# Nanobody substitutions against a PUA domain-containing protein

The target was a PUA domain-containing protein from a Nitrososphaeria archaeon.

Target sequence: MAKTELLDIVRMVADYQFGNNVGPRMFPEDTVIEVSKKTGRPRYILLYGRLLATLRSSDGMLALTIDGGERLAEIIEWPRFRVVVHDACLDKVLKMKIVRVDWIKEVDRLLHPNEEVLVCTSDKRLIGVGKTQVSGQTILSSKRGTAVKVRDLKEEY

Starting nanobody, numbered sequentially along the chain: QVQLVESGGGLVQAGGSLRLSCAASGFTISDYNNHWYRQAPGKEREWVAAIILIQDSIHYADSVKGRFTISRDNAKNTVYLQMNSLKPEDTAVYYCNVDKSYGGRSGDDYWGQGTQVTVSS

Predicted starting complex, target first:
């Protein structure tokens, strides 16, 4: 598959997953898409020597790194794709690598289960990336349970 | 405790070569992605080259591809940048950098203090 075709595909996935015109902004012309040596399929999406995302084998969607999450955060409007953790709960998030519903101060109510999500502090700093377990509406209406499984998390913030 | 120290910079004529070294202490460089960046006076810092932990893949900026080679010596805990066919536009302070932005680990960016490379015409 030609280099230009792979970039177009990855941009289209980002558009679908995160919103119109996210793809070209997140993955400019200098983007490198690296094939997995194990599977021979496109896997790693890099920009300027930094990994931004991977293509998940299970559904072909993007899983973000911290660098990818920071880049996405510059593109999409607050609070889209975000969960804001109470400051008092940040140490628990760091320790347990989850976000419980009752630790959440603010959330994008449009989130679906199993979506990529940015975990943020109250002053809008990104501290982690992960995957929702329940919808944004469920987070707003529930008092208990795991809301996010964190995949990557800054050690200090 | 974490420290990166660049060396090997200097003044060189256009067409010449230099080898930069980045010695790490307080951590093992092979556990991190390794980068070189550069910054010319009055310009933004730009990425030059990387060794990425994923598949041990090596990447270069288009402006240096074919002229520069990044390498790593794990026994010496050191990253190198071999710079050949140098041009005046390569004049900059060169910085090494490491991060842990893959594999479910939190990424910390650590930077060296830089080494000056000056290429005269």
């Amino acid at each position: 598959m030609a280099k230009t075709e792979l970039l177009d595909i990855v941009r289209m996935v980002a558009d679908y997953q995160f919103g119109n015109n996210v793809g070209p902004r997140m993955f400019p012309e200098d983007t490198v898409i690296e094939v997995s040596k194990k599977t021979g399929r496109p896997r790693y999406i890099l920009l300027y020597g930094r990994l931004l995302a991977t293509l998940r084998s299970s559904d072909g969607m993007l899983a973000l790194t911290i660098d990818g999450g920071e880049r996405l955060a510059e593109i999409i409007e607050w609070p889209r794709f975000r969960v804001v953790v109470h400051d008092a709960c940040l140490d628990k998030v760091l320790k347990m690598k989850i976000v419980r519903v009752d630790w959440i101060k603010e959330v994008d109510r449009l989130l679906h289960p199993n979506e990529e999500v940015l975990v943020c502090t109250s002053d809008k700093r990104l501290i982690g990336v992960g995957k929702t377990q329940v919808s944004g509406q469920t987070i707003l209406s529930s008092k208990r349970g795991t809301a996010v499984k964190v995949r990557d998390l800054k050690e200090e913030y | 405790q974490v420290q990166l120290v660049e060396s090997g910079g200097g003044l060189v004529q256009a067409g010449g070569s230099l080898r930069l070294s980045c010695a790490a202490s307080g951590f093992t460089i092979s556990d991190y992605n390794n980068h070189w960046y550069r910054q010319a006076p009055g310009k933004e810092r730009e990425w030059v080259a990387a060794i990425i932990l994923i598949q041990d893949s090596i990447h270069y900026a288009d402006s240096v591809k074919g002229r520069f080679t990044i390498s790593r010596d794990n026994a010496k805990n050191t990253v190198y940048l071999q710079m050949n066919s140098l041009k005046p536009e390569d004049t900059a302070v060169y910085y090494c950098n490491v991060d842990k932005s893959y594999g479910g680990r939190s990424g910390d960016d650590y930077w060296g203090q830089g080494t000056q490379v000056t290429v005269s015409s």

All structures and binding outcomes here came from computed predictions, not from measurements.

Round 1. Q55R/D99G was predicted to weaken binding greatly, and the complex could not be modelled reliably. In CDR2, Q55 had hydrogen-bonded to the backbone of target V35 and K37 while resting against S36, K37 and Y44. In CDR3, D99 had formed a salt bridge with target R50. The substitutions put a positive charge near a target lysine and removed that bridge, so either could have been responsible.

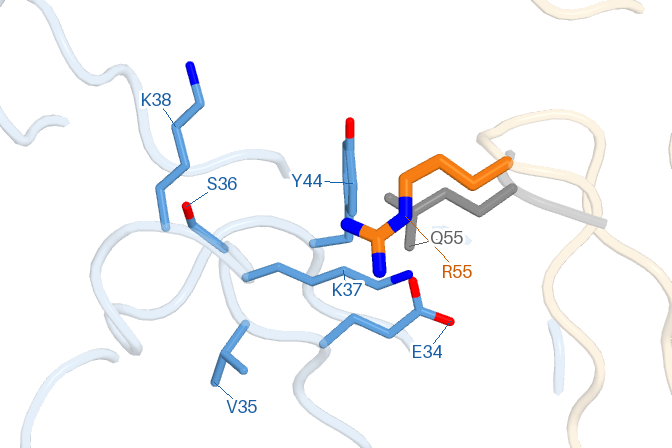
Q55R near target V35, S36, K37 and Y44, with the old side chain in gray, the new one in orange and target residues in blue. Throughout, dashed lines are the polar contacts of just the one model drawn; some don't hold up in repeat predictions, and the text doesn't count them.

Round 2. I54L, in CDR2, gave a poorer predicted binder. I54 had lain against target Y44 and L51, whereas leucine reached only Y44. The two side chains are equally large and similarly hydrophobic, which suggested that shape mattered, perhaps isoleucine's branch close to the backbone.

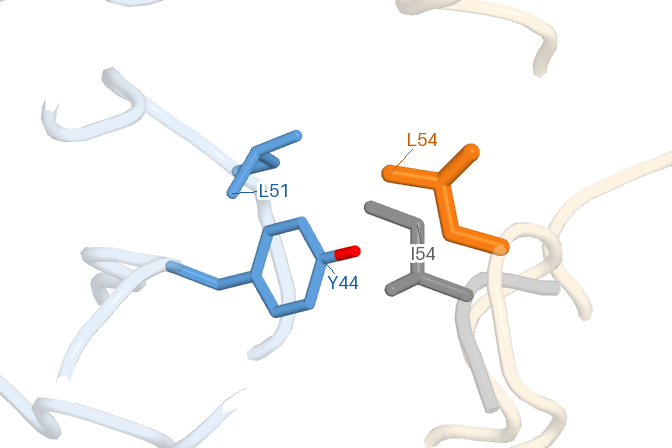
I54L beside target Y44 and L51.

Round 3. H59K/N97D was predicted to be very harmful. H59 in CDR2 had only grazed target V32, E34 and L46, and N97 in CDR3 had just reached target R50. The new charges looked complementary to E34 and R50, yet no credible complex emerged. Such marginal contacts did not explain the result.

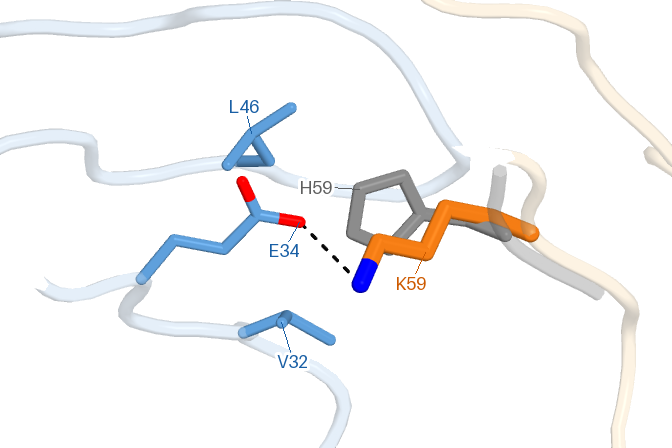
H59K near target V32, E34 and L46.

Round 4. With I54F/N97Y, the nanobody was expected to be a much weaker binder. Aromatic rings replaced the isoleucine against target Y44 and L51 and the asparagine at the edge of target R50, and the binding mode became uncertain. Crowding was plausible at either site.

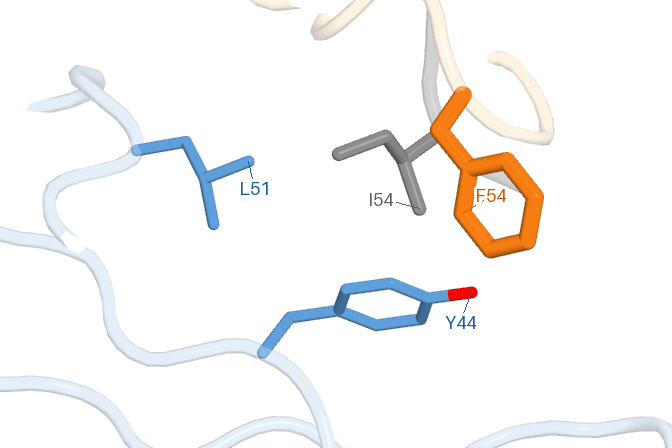
I54F laid onto the earlier design's pose, beside target Y44 and L51.

Round 5. I52R/R105G was predicted to weaken binding sharply and left no dependable model of the complex. I52 in CDR2 had sat against target L46 and G49, while R105 in CDR3 had made no consistent contact. A long, charged residue on that nonpolar patch seemed the likelier cause, although glycine could also have loosened CDR3.

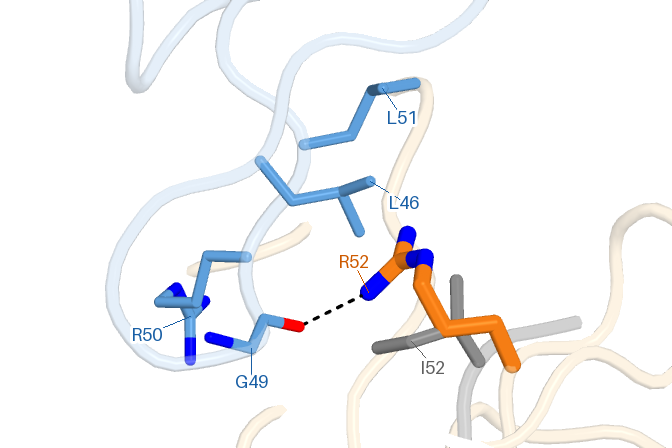
I52R near target L46, G49, R50 and L51.

Round 6. S101R/Y102T, both in CDR3, was predicted to be helpful and became the best design so far. S101 had brushed target T65, D67 and D152. R101 lay near the like charge of target R50, and the salt bridge from binder D109 to R50 disappeared. Neither tyrosine nor threonine at 102 held a lasting contact. These changes did not account for the gain, and neither substitution could be credited alone.

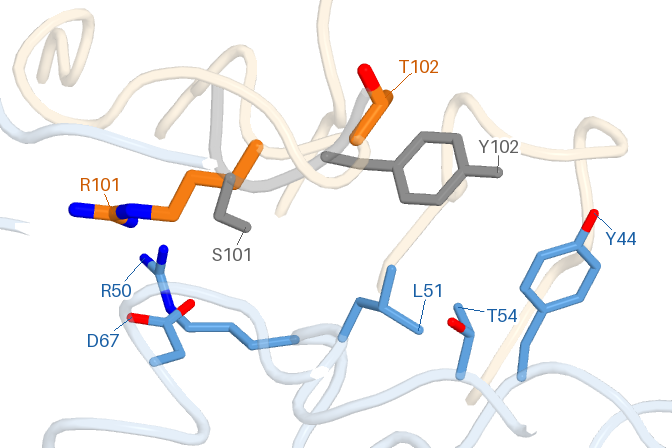
S101R/Y102T with target Y44, R50, L51, T54 and D67.

Round 7. Q55F, added to the round 6 design, made a far poorer predicted binder, whose placement on the target was unresolved. Phenylalanine could not reproduce the glutamine side chain's hydrogen bonds to the backbone of target V35 and K37. This single substitution suggested that the site needed a polar partner for its exposed backbone.

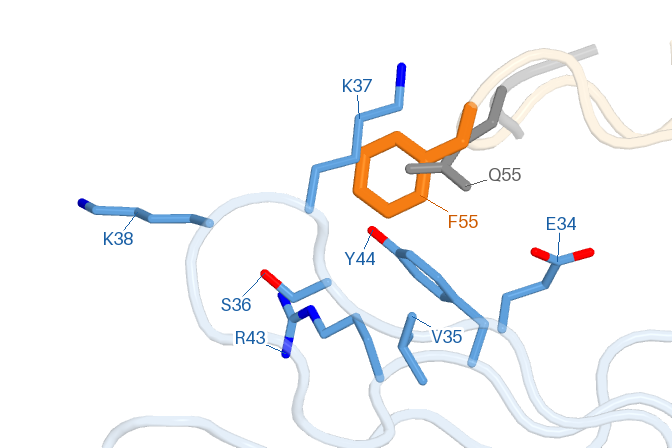
Q55F beside target V35, S36, K37 and Y44.

Round 8. R101K was predicted to weaken binding. Lysine no longer sat near target R50, but found no stable contact of its own. Binder D109 regained its bridge to R50, and framework W47 gained a hydrogen bond to the backbone of target Y48, while binder R105 lost its backbone hydrogen bond to target D152. Positive charge alone was apparently insufficient at 101, where arginine may have held the loop in a better position.

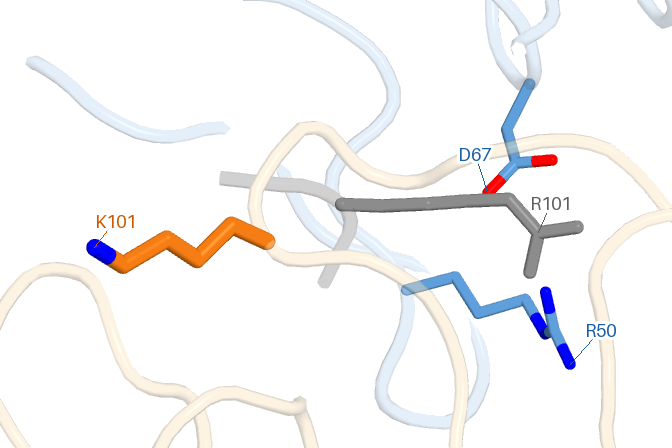
R101K near target R50 and D67.

Round 9. I54Q was predicted to be strongly harmful. In the best design so far, I54 leaned on target Y44, and with glutamine there was no trustworthy pose. A flexible, polar side chain probably made a poor substitute for a compact hydrocarbon against the ring.

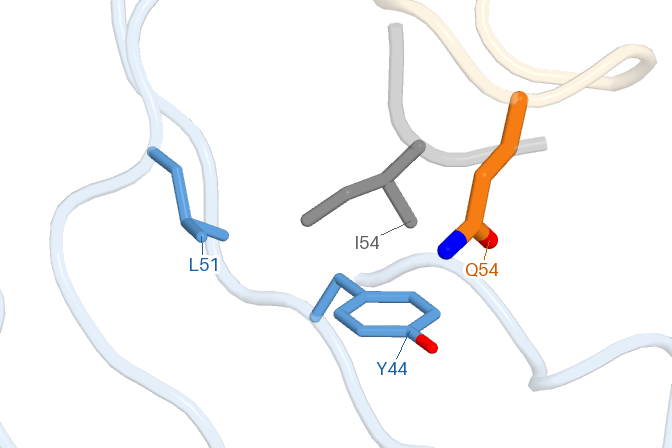
I54Q laid onto the earlier design's pose, near target Y44 and L51.

Round 10. I54Y was likewise expected to be a much weaker binder, with no convincing complex. Tyrosine might in principle have stacked with target Y44 in place of the isoleucine contact. Together with round 4, the result suggested too little room for a ring.

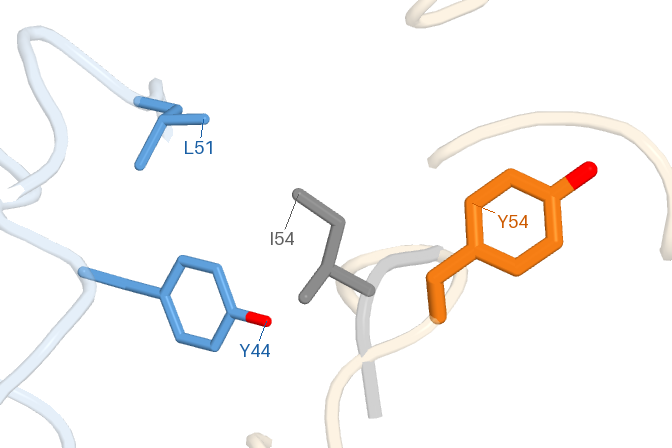
I54Y laid onto the earlier design's pose, near target Y44 and L51.

Round 11. I52V/I54V was predicted to strengthen binding, and both valines were carried forward. V52 kept the contacts with target L46 and G49, and V54 kept the one with Y44. Binder W47 gained a hydrogen bond to the backbone of target Y48. Binder D108 no longer lay near the like charge of target E155, though binder R105 lost its backbone bond to target D152. Shortening the side chains while keeping their branching may have let the nanobody sit closer, but the share of each valine was unknown.

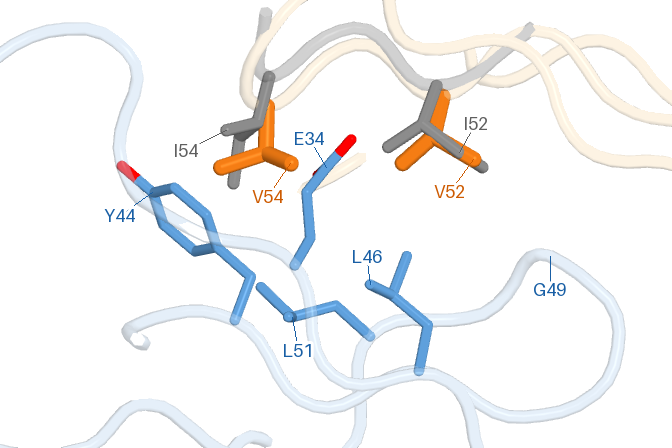
I52V/I54V with target E34, Y44, L46, G49 and L51.

Round 12. V52W/R105K produced a much poorer predicted binder. W52 touched target L46 but lost G49, and the bond from binder W47 to the target Y48 backbone went too. R105 had rested against target E156, whereas lysine only skimmed E155. Tryptophan may have propped the surfaces apart, although the lysine could also have contributed.

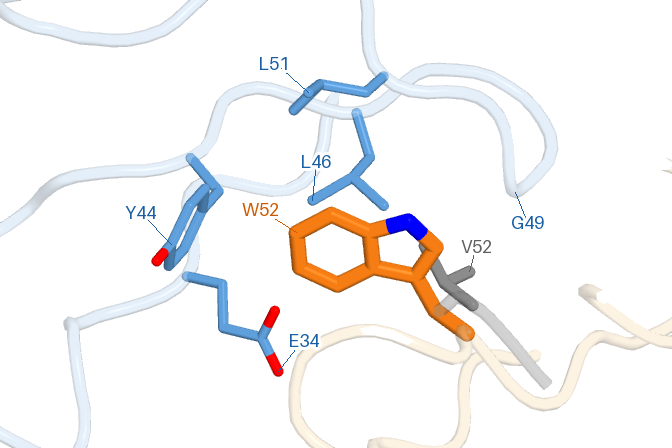
V52W near target Y44, L46, G49 and L51.

Round 13. Q55W was predicted to weaken binding severely, and no reliable arrangement was found. Tryptophan can donate a hydrogen bond, but its rigid bulk probably could not reach the backbone of target V35 and K37 as the slender glutamine had. Every variant that replaced Q55 had fared much worse in the predictions.

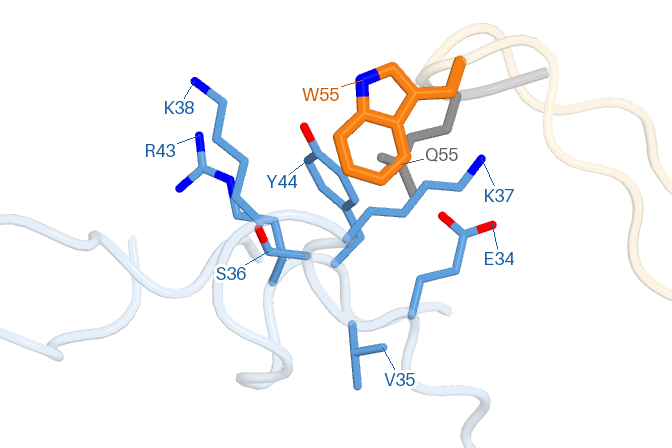
Q55W beside target V35, S36, K37 and Y44.

Round 14. D108P, in CDR3, gave a better predicted binder and became the best design so far. Neither aspartate nor proline contacted the target consistently, but their neighbors in the loop gained contacts. G104 formed a backbone-to-backbone hydrogen bond with target L153, R105 recovered its backbone bond to target D152, and S106 settled against target I66. Proline may have stiffened the loop in a shape suited to the target strand, and removing an acid from the vicinity of target E155 may also have helped.

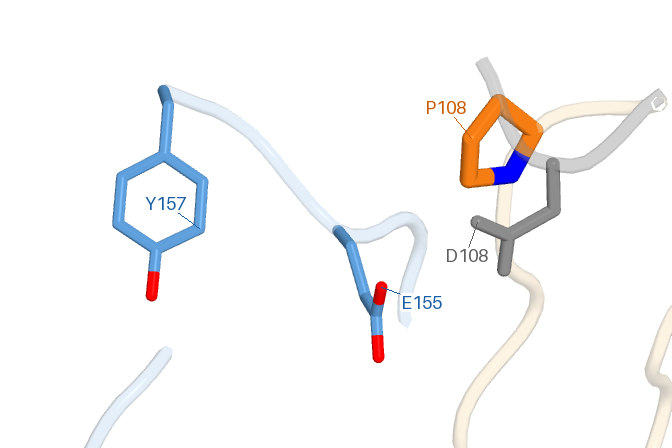
D108P near target E155 and Y157.

Round 15. V52K was predicted to be very harmful, leaving the binding mode undefined. Lysine replaced valine's nonpolar contact with target L46 and G49 with a long, charged chain, and the nearby target E34 evidently did not compensate. As with arginine and tryptophan earlier, the site appeared to resist larger residues.

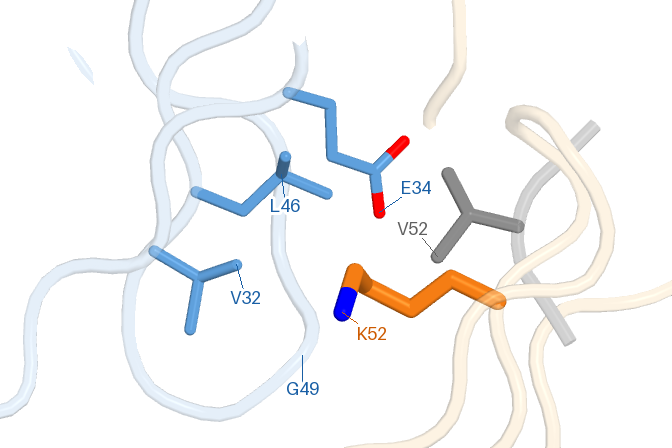
V52K near target V32, E34, L46 and G49.

The best design overall came from round 14 and carried I52V/I54V/S101R/Y102T/D108P. It was expected to be a much stronger binder than the starting nanobody, and its interface was predicted with confidence.

Final sequence: QVQLVESGGGLVQAGGSLRLSCAASGFTISDYNNHWYRQAPGKEREWVAAIVLVQDSIHYADSVKGRFTISRDNAKNTVYLQMNSLKPEDTAVYYCNVDKRTGGRSGPDYWGQGTQVTVSS

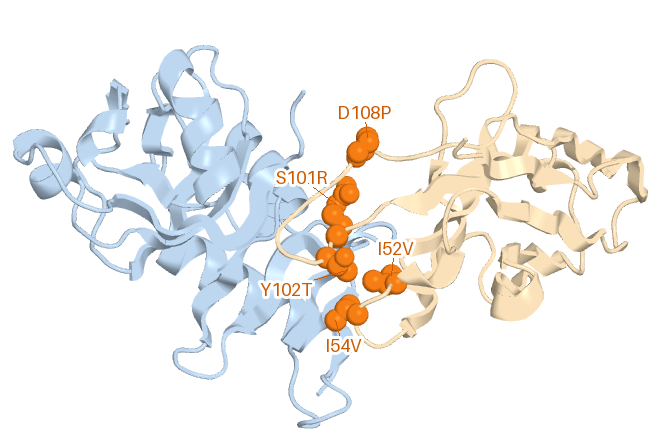
The final complex, with the target in pale blue, the binder in pale orange and the side chains that differ from the start as orange spheres.

The predictions favored small, branched, nonpolar residues at binder positions 52 and 54, facing target L46, G49 and Y44, with valine at both in the best design. They favored glutamine at 55 for hydrogen bonding to the backbone of target V35 and K37. Around these, binder H35 and W47 covered target G49, W47 also engaged Y48, and binder S57 hydrogen-bonded to target E34, though these three binder positions were never varied.

In the final model, target R50 took salt bridges from binder D99 and D109 and a hydrogen bond from binder Y37. Arginine was preferred to lysine at binder 101, where it ultimately bridged to target D67 despite lying near R50. Proline was favored at 108, apparently helping binder G104, R105 and S106 to hydrogen-bond along target D152, L153 and E155.

The predictions argued against long or bulky residues at 52, against leucine, glutamine or aromatic rings at 54, and against aromatic residues at 55. Q55R and the substitutions at 59, 97, 99 and 105 were tested only in pairs, all with much weaker predicted binding, so their individual effects remained uncertain.